# Editing a minibinder against Megamonas phosphoglycolate phosphatase

The target is phosphoglycolate phosphatase from Megamonas.

Target sequence: MQNIIFDIDGTLWDSTDVVAESWNAAIRDTAGIEANLDGDRLKQLFGKTMDEIGRLMLPNLDDKKRKEVCNACYQYEDEYLLKNSGVFYDGVTETINKLAEKYNLYIASNCQKGYIELTMKYGNFTDKIKDFICFDDTRLPKGENIKILMQRNNMKEAIYVGDIQGDFEASKVANIPMIYASYGFGKVENPDYTIKDIKEIPALMEKINEK

Starting binder: SNLTPEEQLTEAKIEFFTLMYMKFPEELSIENKGISDKITDKVYNANLEEAKKYLADLKEMIK

Predicted complex (target, then binder):
């Protein structure tokens, strides 16, 4: 196993407080709605596509207006995150640097263009990630995006690191095992592997590659 | 093939974006968001016949 693909939210960092504030402002300014989002609510939403999140947050808007509001959410989020980083889990940058010595590292996330790059910049690990793909790159579901990422990088095998059931389902679509980051936002039924701390990944990878 | 039309559409989109990223990564970069959004919108809205055409045209371009 030489290739590791990471999710971002709930796996590498927690941006939910900053993002909740930005989306509340965007929804109010664009639609006149008080969404009253907080970090805990966003933990239930993160990992889904923005289209799915929009239907959950704004079920009474038509599709055109909902798309307008969701685009405003991403615009406000980008502006807020330029000034305020998400909160990286302890040891993320150190673990990525250590893994990059032995493994090819990638990112696949259900996010807007630019979000992955900004996260890597804040974490000081941009040069350690060989390639990445987001939902906005294709508008395909995460599992299909993982397939694209694997094919364009000639990966015959990889392991996905994520924190929600949707990540596990995406890993099955891509026919790869998953490491469940149990410290993140969700629960996964019967994951292939579980970690309680991202710093466990180097030892786990050594164990996976024995024999 | 024994794929359904929906499955054929998904496979065509996967192959399109795989080849597009391999051969023309700058067109899909954040620096070209206007162009990349137009490409993504075109492919997202494609029916099966349109997606097959886009894929065939792309394959001809990269020969």
């Amino acid at each position: 196993m030489q290739n590791i693909i990471f999710d971002i939210d709930g796996t590498l960092w927690d941006s939910t407080d900053v993002v909740a504030e930005s989306w509340n402002a965007a929804i109010r300014d664009t639609a006149g709605i008080e969404a009253n989002l907080d970090g805990d609510r966003l933990k239930q939403l993160f990992g889904k596509t923005m289209d799915e999140i929009g239907r959950l947050m704004l079920p009474n808007l038509d599709d055109k207006k909902r798309k307008e509001v969701c685009n405003a959410c991403y615009q406000y989020e980008d502006e807020y995150l330029l000034k305020n980083s998400g909160v990286f889990y302890d040891g993320v940058t150190e673990t990525i640097n250590k893994l990059a010595e032995k493994y090819n590292l990638y990112i696949a996330s259900n996010c807007q263009k630019g979000y992955i790059e900004l996260t890597m910049k804040y974490g000081n690990f941009t040069d350690k990630i060989k390639d990445f793909i987001c939902f906005d790159d294709t508008r395909l579901p995460k599992g299909e995006n993982i397939k694209i990422l694997m094919q364009r990088n000639n990966m015959k095998e990889a392991i996905y690191v994520g924190d929600i059931q949707g990540d596990f389902e995406a890993s099955k679509v891509a026919n790869i095992p998953m490491i469940y980051a149990s410290y993140g936002f969700g629960k996964v039924e019967n994951p292939d592997y579980t970690i309680k701390d991202i710093k466990e990944i180097p030892a786990l990878m050594e164990k996976i590659n024995e024999k | 093939s024994n794929l359904t039309p929906e499955e054929q559409l998904t496979e065509a989109k996967i192959e399109f974006f795989t080849l597009m990223y391999m051969k023309f990564p700058e067109e899909l970069s954040i620096e070209n968001k206007g162009i990349s959004d137009k490409i993504t919108d075109k492919v997202y809205n494609a029916n099966l016949e349109e997606a097959k055409k886009y894929l065939a045209d792309l394959k001809e371009m990269i020969k």

All structures and binding outcomes here are computed predictions, not measurements.

## Step 1: F17->Y/I30->V

With F17->Y/I30->V, the model finds the design more likely to bind than the start. On binder helix 1, Y17 keeps the phenylalanine's contact with target T138 and also reaches I148. In the binder's loop, V30 rests against target K113 as isoleucine did. Elsewhere, binder E11 gains a salt bridge to target K147, while binder T40 loses its packing against target T138 and R139.

The tyrosine's longer reach may be what helps, but neither edit is tested alone. This design becomes the reference.

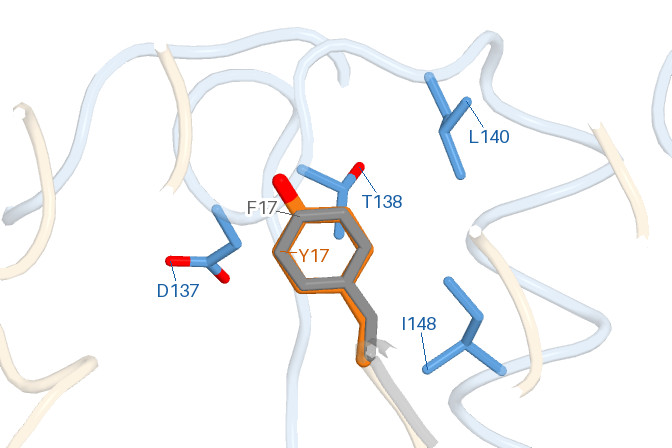
F17->Y near target D137, T138, L140 and I148, with the old side chain gray, the new one orange and target residues blue. In every panel, a dashed line is a polar contact in that particular model; some don't hold up in repeat predictions, and the text doesn't count them.

## Step 2: Y21->G/L28->Y

Y21->G/L28->Y raises the predicted likelihood of binding over the reference. Glycine on helix 1 gives up Y21's hydrogen bond and packing with target D137, and only grazes target R152. In the loop, Y28 keeps the backbone hydrogen bond to target K113 and now lies against D137. Binder Y17 adds a contact with target L140, binder K33 meets target K113, and binder T40 hydrogen-bonds to the backbone of D137.

One tyrosine seems to take over from another beside D137, though the two effects cannot be separated. Both edits carry forward.

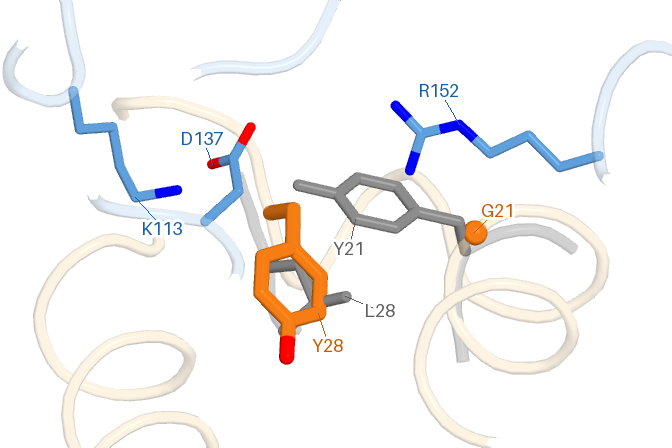
Y21->G/L28->Y with target K113, D137 and R152.

## Step 3: T40->H

T40->H makes binding far less likely, by the model. In the reference, this helix 2 threonine hydrogen-bonds to the backbone of target D137 and fits against T138 and R139. With histidine, the binder cannot be placed reliably. A ring probably cannot reproduce the close approach of a short hydroxyl side chain to the target's main chain. T40 stays.

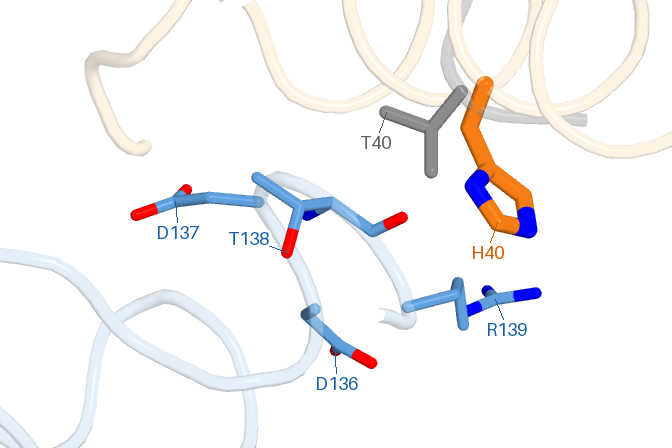
T40->H with target D136, D137, T138 and R139.

## Step 4: Y44->G

The Y44->G variant is modelled as less likely to bind than the reference. Y44, on helix 2, lies against target R139, whereas glycine makes no lasting contact. Aromatic rings pack well against arginine, and losing that surface plausibly explains the drop. The edit is discarded.

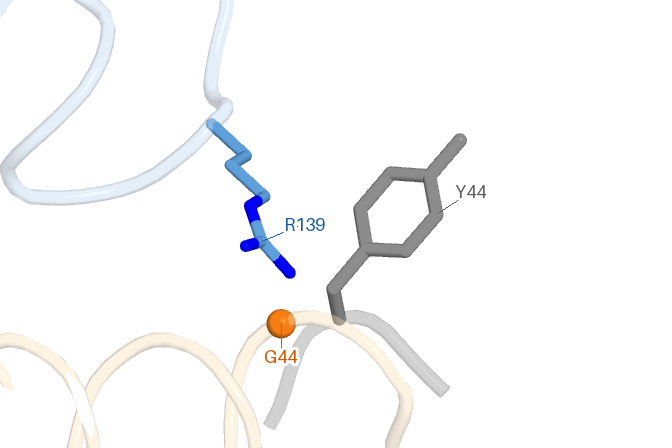
Y44->G beside target R139.

## Step 5: Y17->N/Y44->E

After Y17->N/Y44->E, binding is predicted to be far less likely. Binder Y17 covers target T138, L140 and I148, and binder Y44 covers target R139. Neither replacement keeps a stable contact, and the binder docks differently. Glutamate could in principle pair with R139 but does not here. Stripping a ring from each helix probably removes too much packing, though each edit's share is unknown. The reference stands.

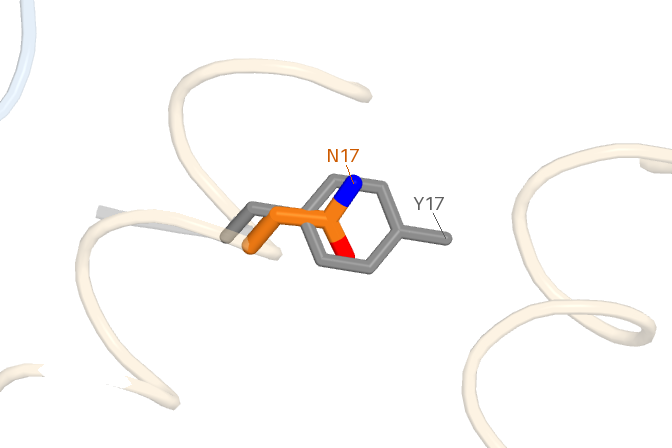
Y17->N, with the old binder laid onto the new pose and no target residue near enough to draw.

## Step 6: Y44->W

The model rates Y44->W less likely to bind. Tryptophan sits against target R139 just as tyrosine does, so the contacts do not explain the loss. Taken with step 4, this suggests that the position prefers tyrosine's particular size or its hydroxyl, and that more bulk is no advantage. Y44 is retained.

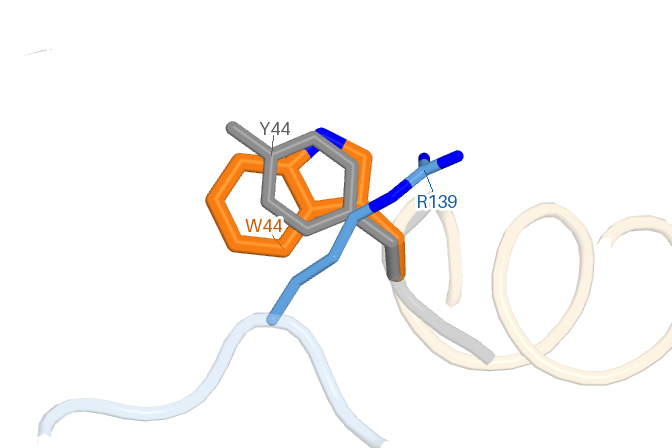
Y44->W beside target R139.

## Step 7: T40->F

T40->F leaves the design far less likely to bind in the prediction. Phenylalanine has no hydroxyl to offer the backbone of target D137, and no dependable binding mode emerges. As with histidine, a ring may simply be too large for the space beside target T138 and R139. The reference is unchanged.

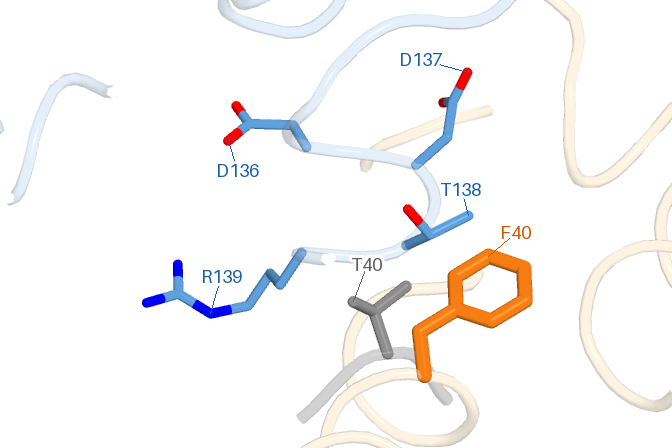
T40->F laid onto the reference pose, with target D136, D137, T138 and R139.

## Step 8: K33->R/D37->P

By the model, K33->R/D37->P is far less likely to bind. Both positions are on binder helix 2, where K33 leans on target K113 and binder D37 only brushes it. The variant's placement is too uncertain to read new contacts. Proline lacks the backbone NH that a helix needs and could distort the stretch carrying binder T40, D41 and Y44, but the arginine may also contribute. Neither edit is kept.

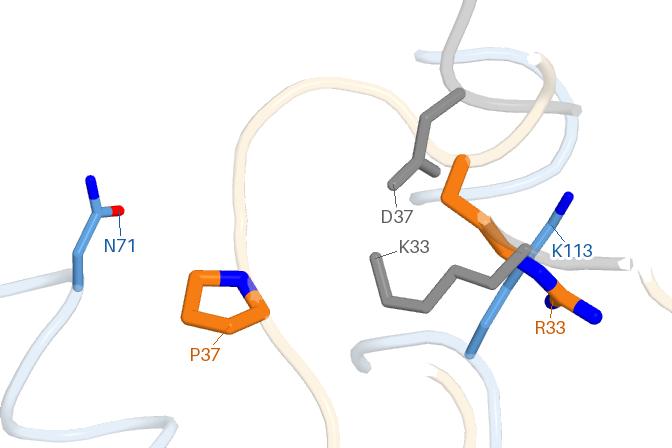
K33->R/D37->P with target N71 and K113.

## Step 9: I14->K

I14->K sharply lowers the computed likelihood of binding. On helix 1, I14 nestles against target E144 and I148, and with lysine the model finds no convincing complex. Although E144 might look like a salt-bridge partner, the position more likely needs a compact nonpolar group against I148 and the glutamate's carbon stem. I14 stays.

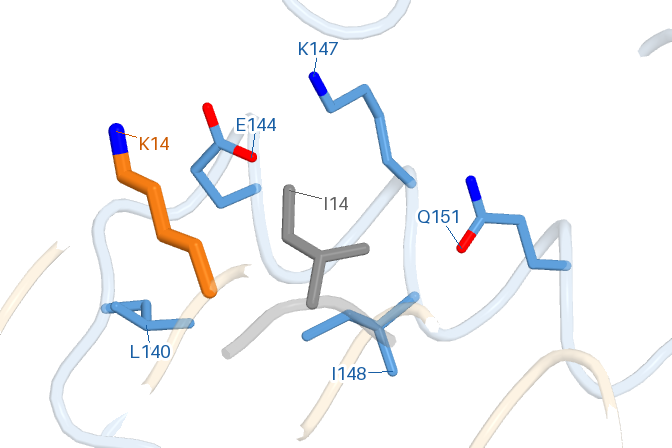
I14->K among target L140, E144, K147, I148 and Q151.

## Step 10: I14->S/Y28->R

The pair I14->S/Y28->R is predicted to be far less likely to bind. In the reference, I14 touches target E144 and I148, while loop residue Y28 engages target D137 and K113. The variant has no trustworthy placement. Small, polar serine would offer little of isoleucine's nonpolar surface, which fits step 9, but losing the tyrosine ring may matter too. Both edits are dropped.

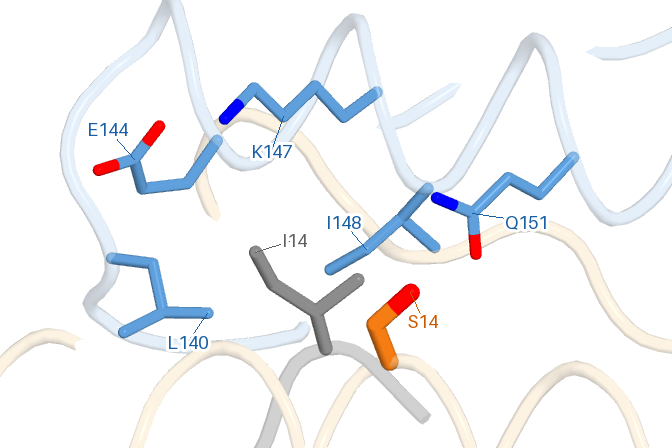
I14->S laid onto the reference pose, with target L140, E144, K147, I148 and Q151.

## Step 11: K23->Y

K23->Y makes the design more likely to bind, according to the model. Neither residue at this helix 1 position holds a steady contact with the target, so the contacts give no explanation. An effect on the binder's own fold is possible. The variant becomes the reference.

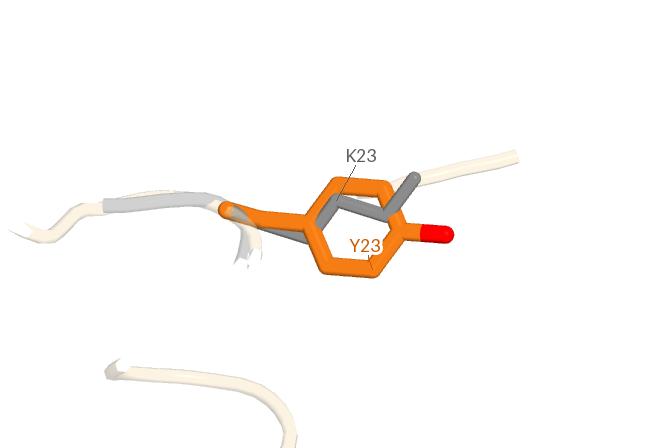
K23->Y, with no target residue close enough to draw.

## Step 12: M22->E/T40->R

With M22->E/T40->R, modelled binding becomes far less likely. M22, on helix 1, lies along target R152 in the reference, and binder T40 bonds to the backbone of target D137. The new charges look complementary to those neighbors, yet the binder cannot be docked with confidence. Steps 3 and 7 make the bulky arginine a likely culprit, although M22->E is not tested alone. The reference holds.

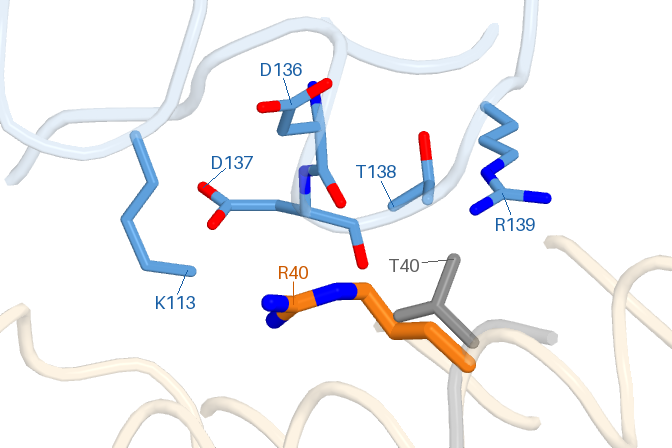
T40->R laid onto the reference pose, with target K113, D136, D137, T138 and R139.

## Step 13: M22->K

M22->K is about as likely to bind as the reference, by the model. Lysine preserves the packing against target R152, presumably through its long carbon chain, and adds a hydrogen bond to target N154. That bond brings no net gain, perhaps because it competes with water or is offset by placing a positive charge near R152. M22 remains.

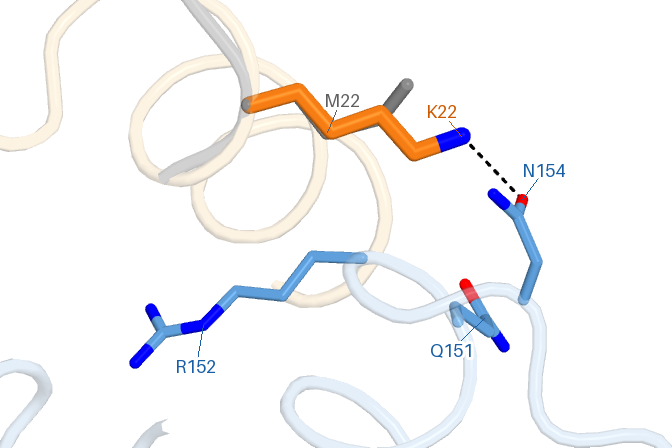
M22->K with target Q151, R152 and N154.

## Step 14: I14->E

The model judges I14->E far less likely to bind. Isoleucine's packing against target E144 and I148 gives way to a complex with no reliable arrangement. Repulsion from E144 may contribute, but lysine also fares badly here, so lost nonpolar packing is the better common explanation. The edit is set aside.

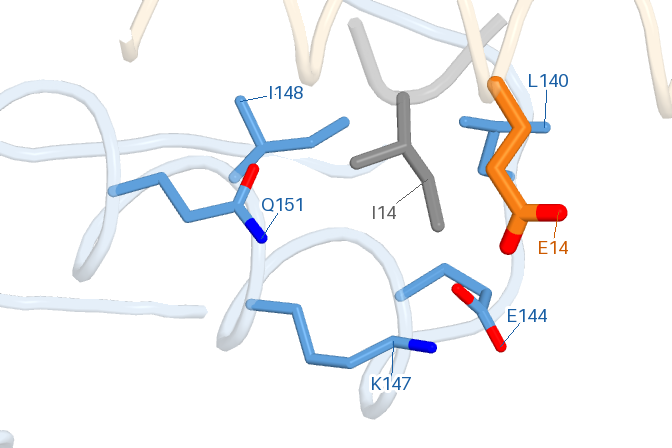
I14->E among target L140, E144, K147, I148 and Q151.

## Step 15: T40->E/D41->Y

T40->E/D41->Y greatly reduces the predicted likelihood of binding. On helix 2, the edits remove both the hydroxyl that bonds to target D137's backbone and the carboxylate that forms a salt bridge with target R139. No credible docking results. Glutamate also brings extra length and negative charge toward target D136 and D137. Since replacing T40 alone is already very costly, the importance of binder D41 remains open. Neither edit carries forward.

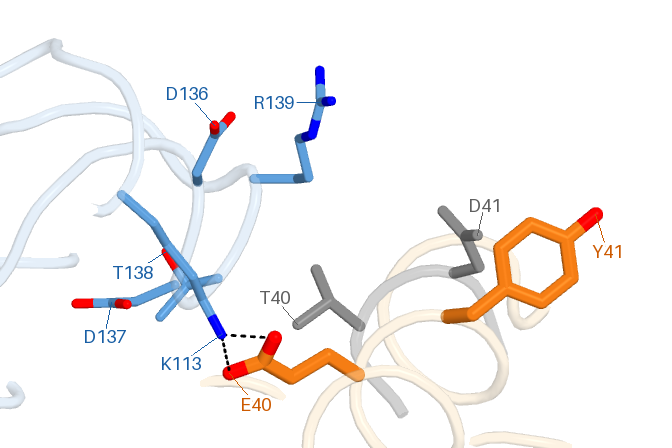
T40->E/D41->Y with target K113, D136, D137, T138 and R139.

## Step 16: E27->L

E27->L yields a design that the model finds more likely to bind. This loop position has no persistent target contact before or after, so the cause is unclear. Leucine might steady the loop next to binder Y28, or removing a negative charge might help. The edit is kept.

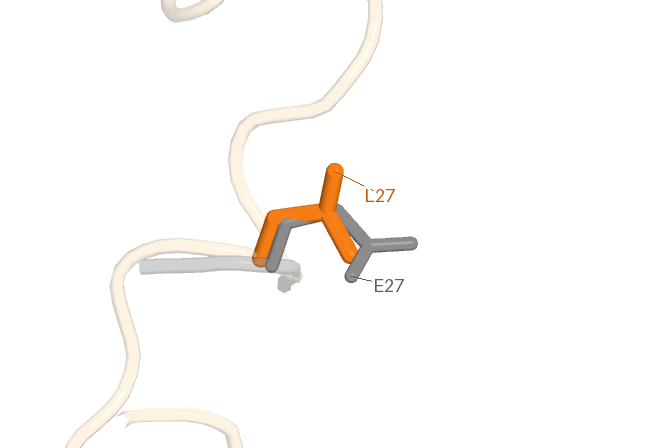
E27->L, with no target residue close enough to draw.

## The resulting design

The best design combines F17->Y/Y21->G/K23->Y/E27->L/L28->Y/I30->V. By the model, it is far more likely to bind than the start, and its interface is predicted with confidence.

Final binder: SNLTPEEQLTEAKIEFYTLMGMYFPELYSVENKGISDKITDKVYNANLEEAKKYLADLKEMIK

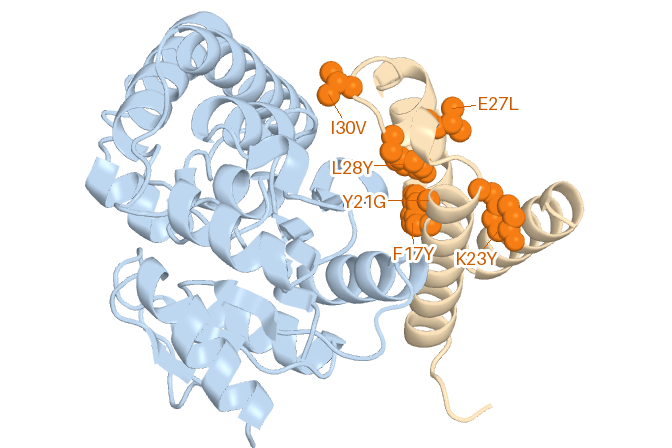
The whole final complex, with the target pale blue, the binder pale orange and side chains that differ from the start as orange spheres.

## What this target wants from a binder

On binder helix 1, the predictions favor nonpolar isoleucine at 14 against target E144 and I148, and an aromatic ring at 17 across target T138, L140 and I148. Around them, binder E11 pairs with target K147 and binder T18 hydrogen-bonds to target Q151. Position 22 accepts either methionine or lysine along target R152.

On helix 2, they favor a small hydroxyl side chain, threonine, at 40 against the backbone of target D137. Binder D41 and Y44 hold target R139 through a salt bridge and ring packing, and binder K33 meets target K113. From the loop, Y28 covers target D137. Tyrosine at 23 and leucine at 27 are favored even without steady target contact.

The predictions argue against charged residues at binder position 14, large ones at 40, and glycine or tryptophan at 44. Serine at 14 and proline within helix 2 are also suspect, though each appears only alongside another edit. An opposite charge nearby on the target is not reason enough to give up a well-fitting side chain.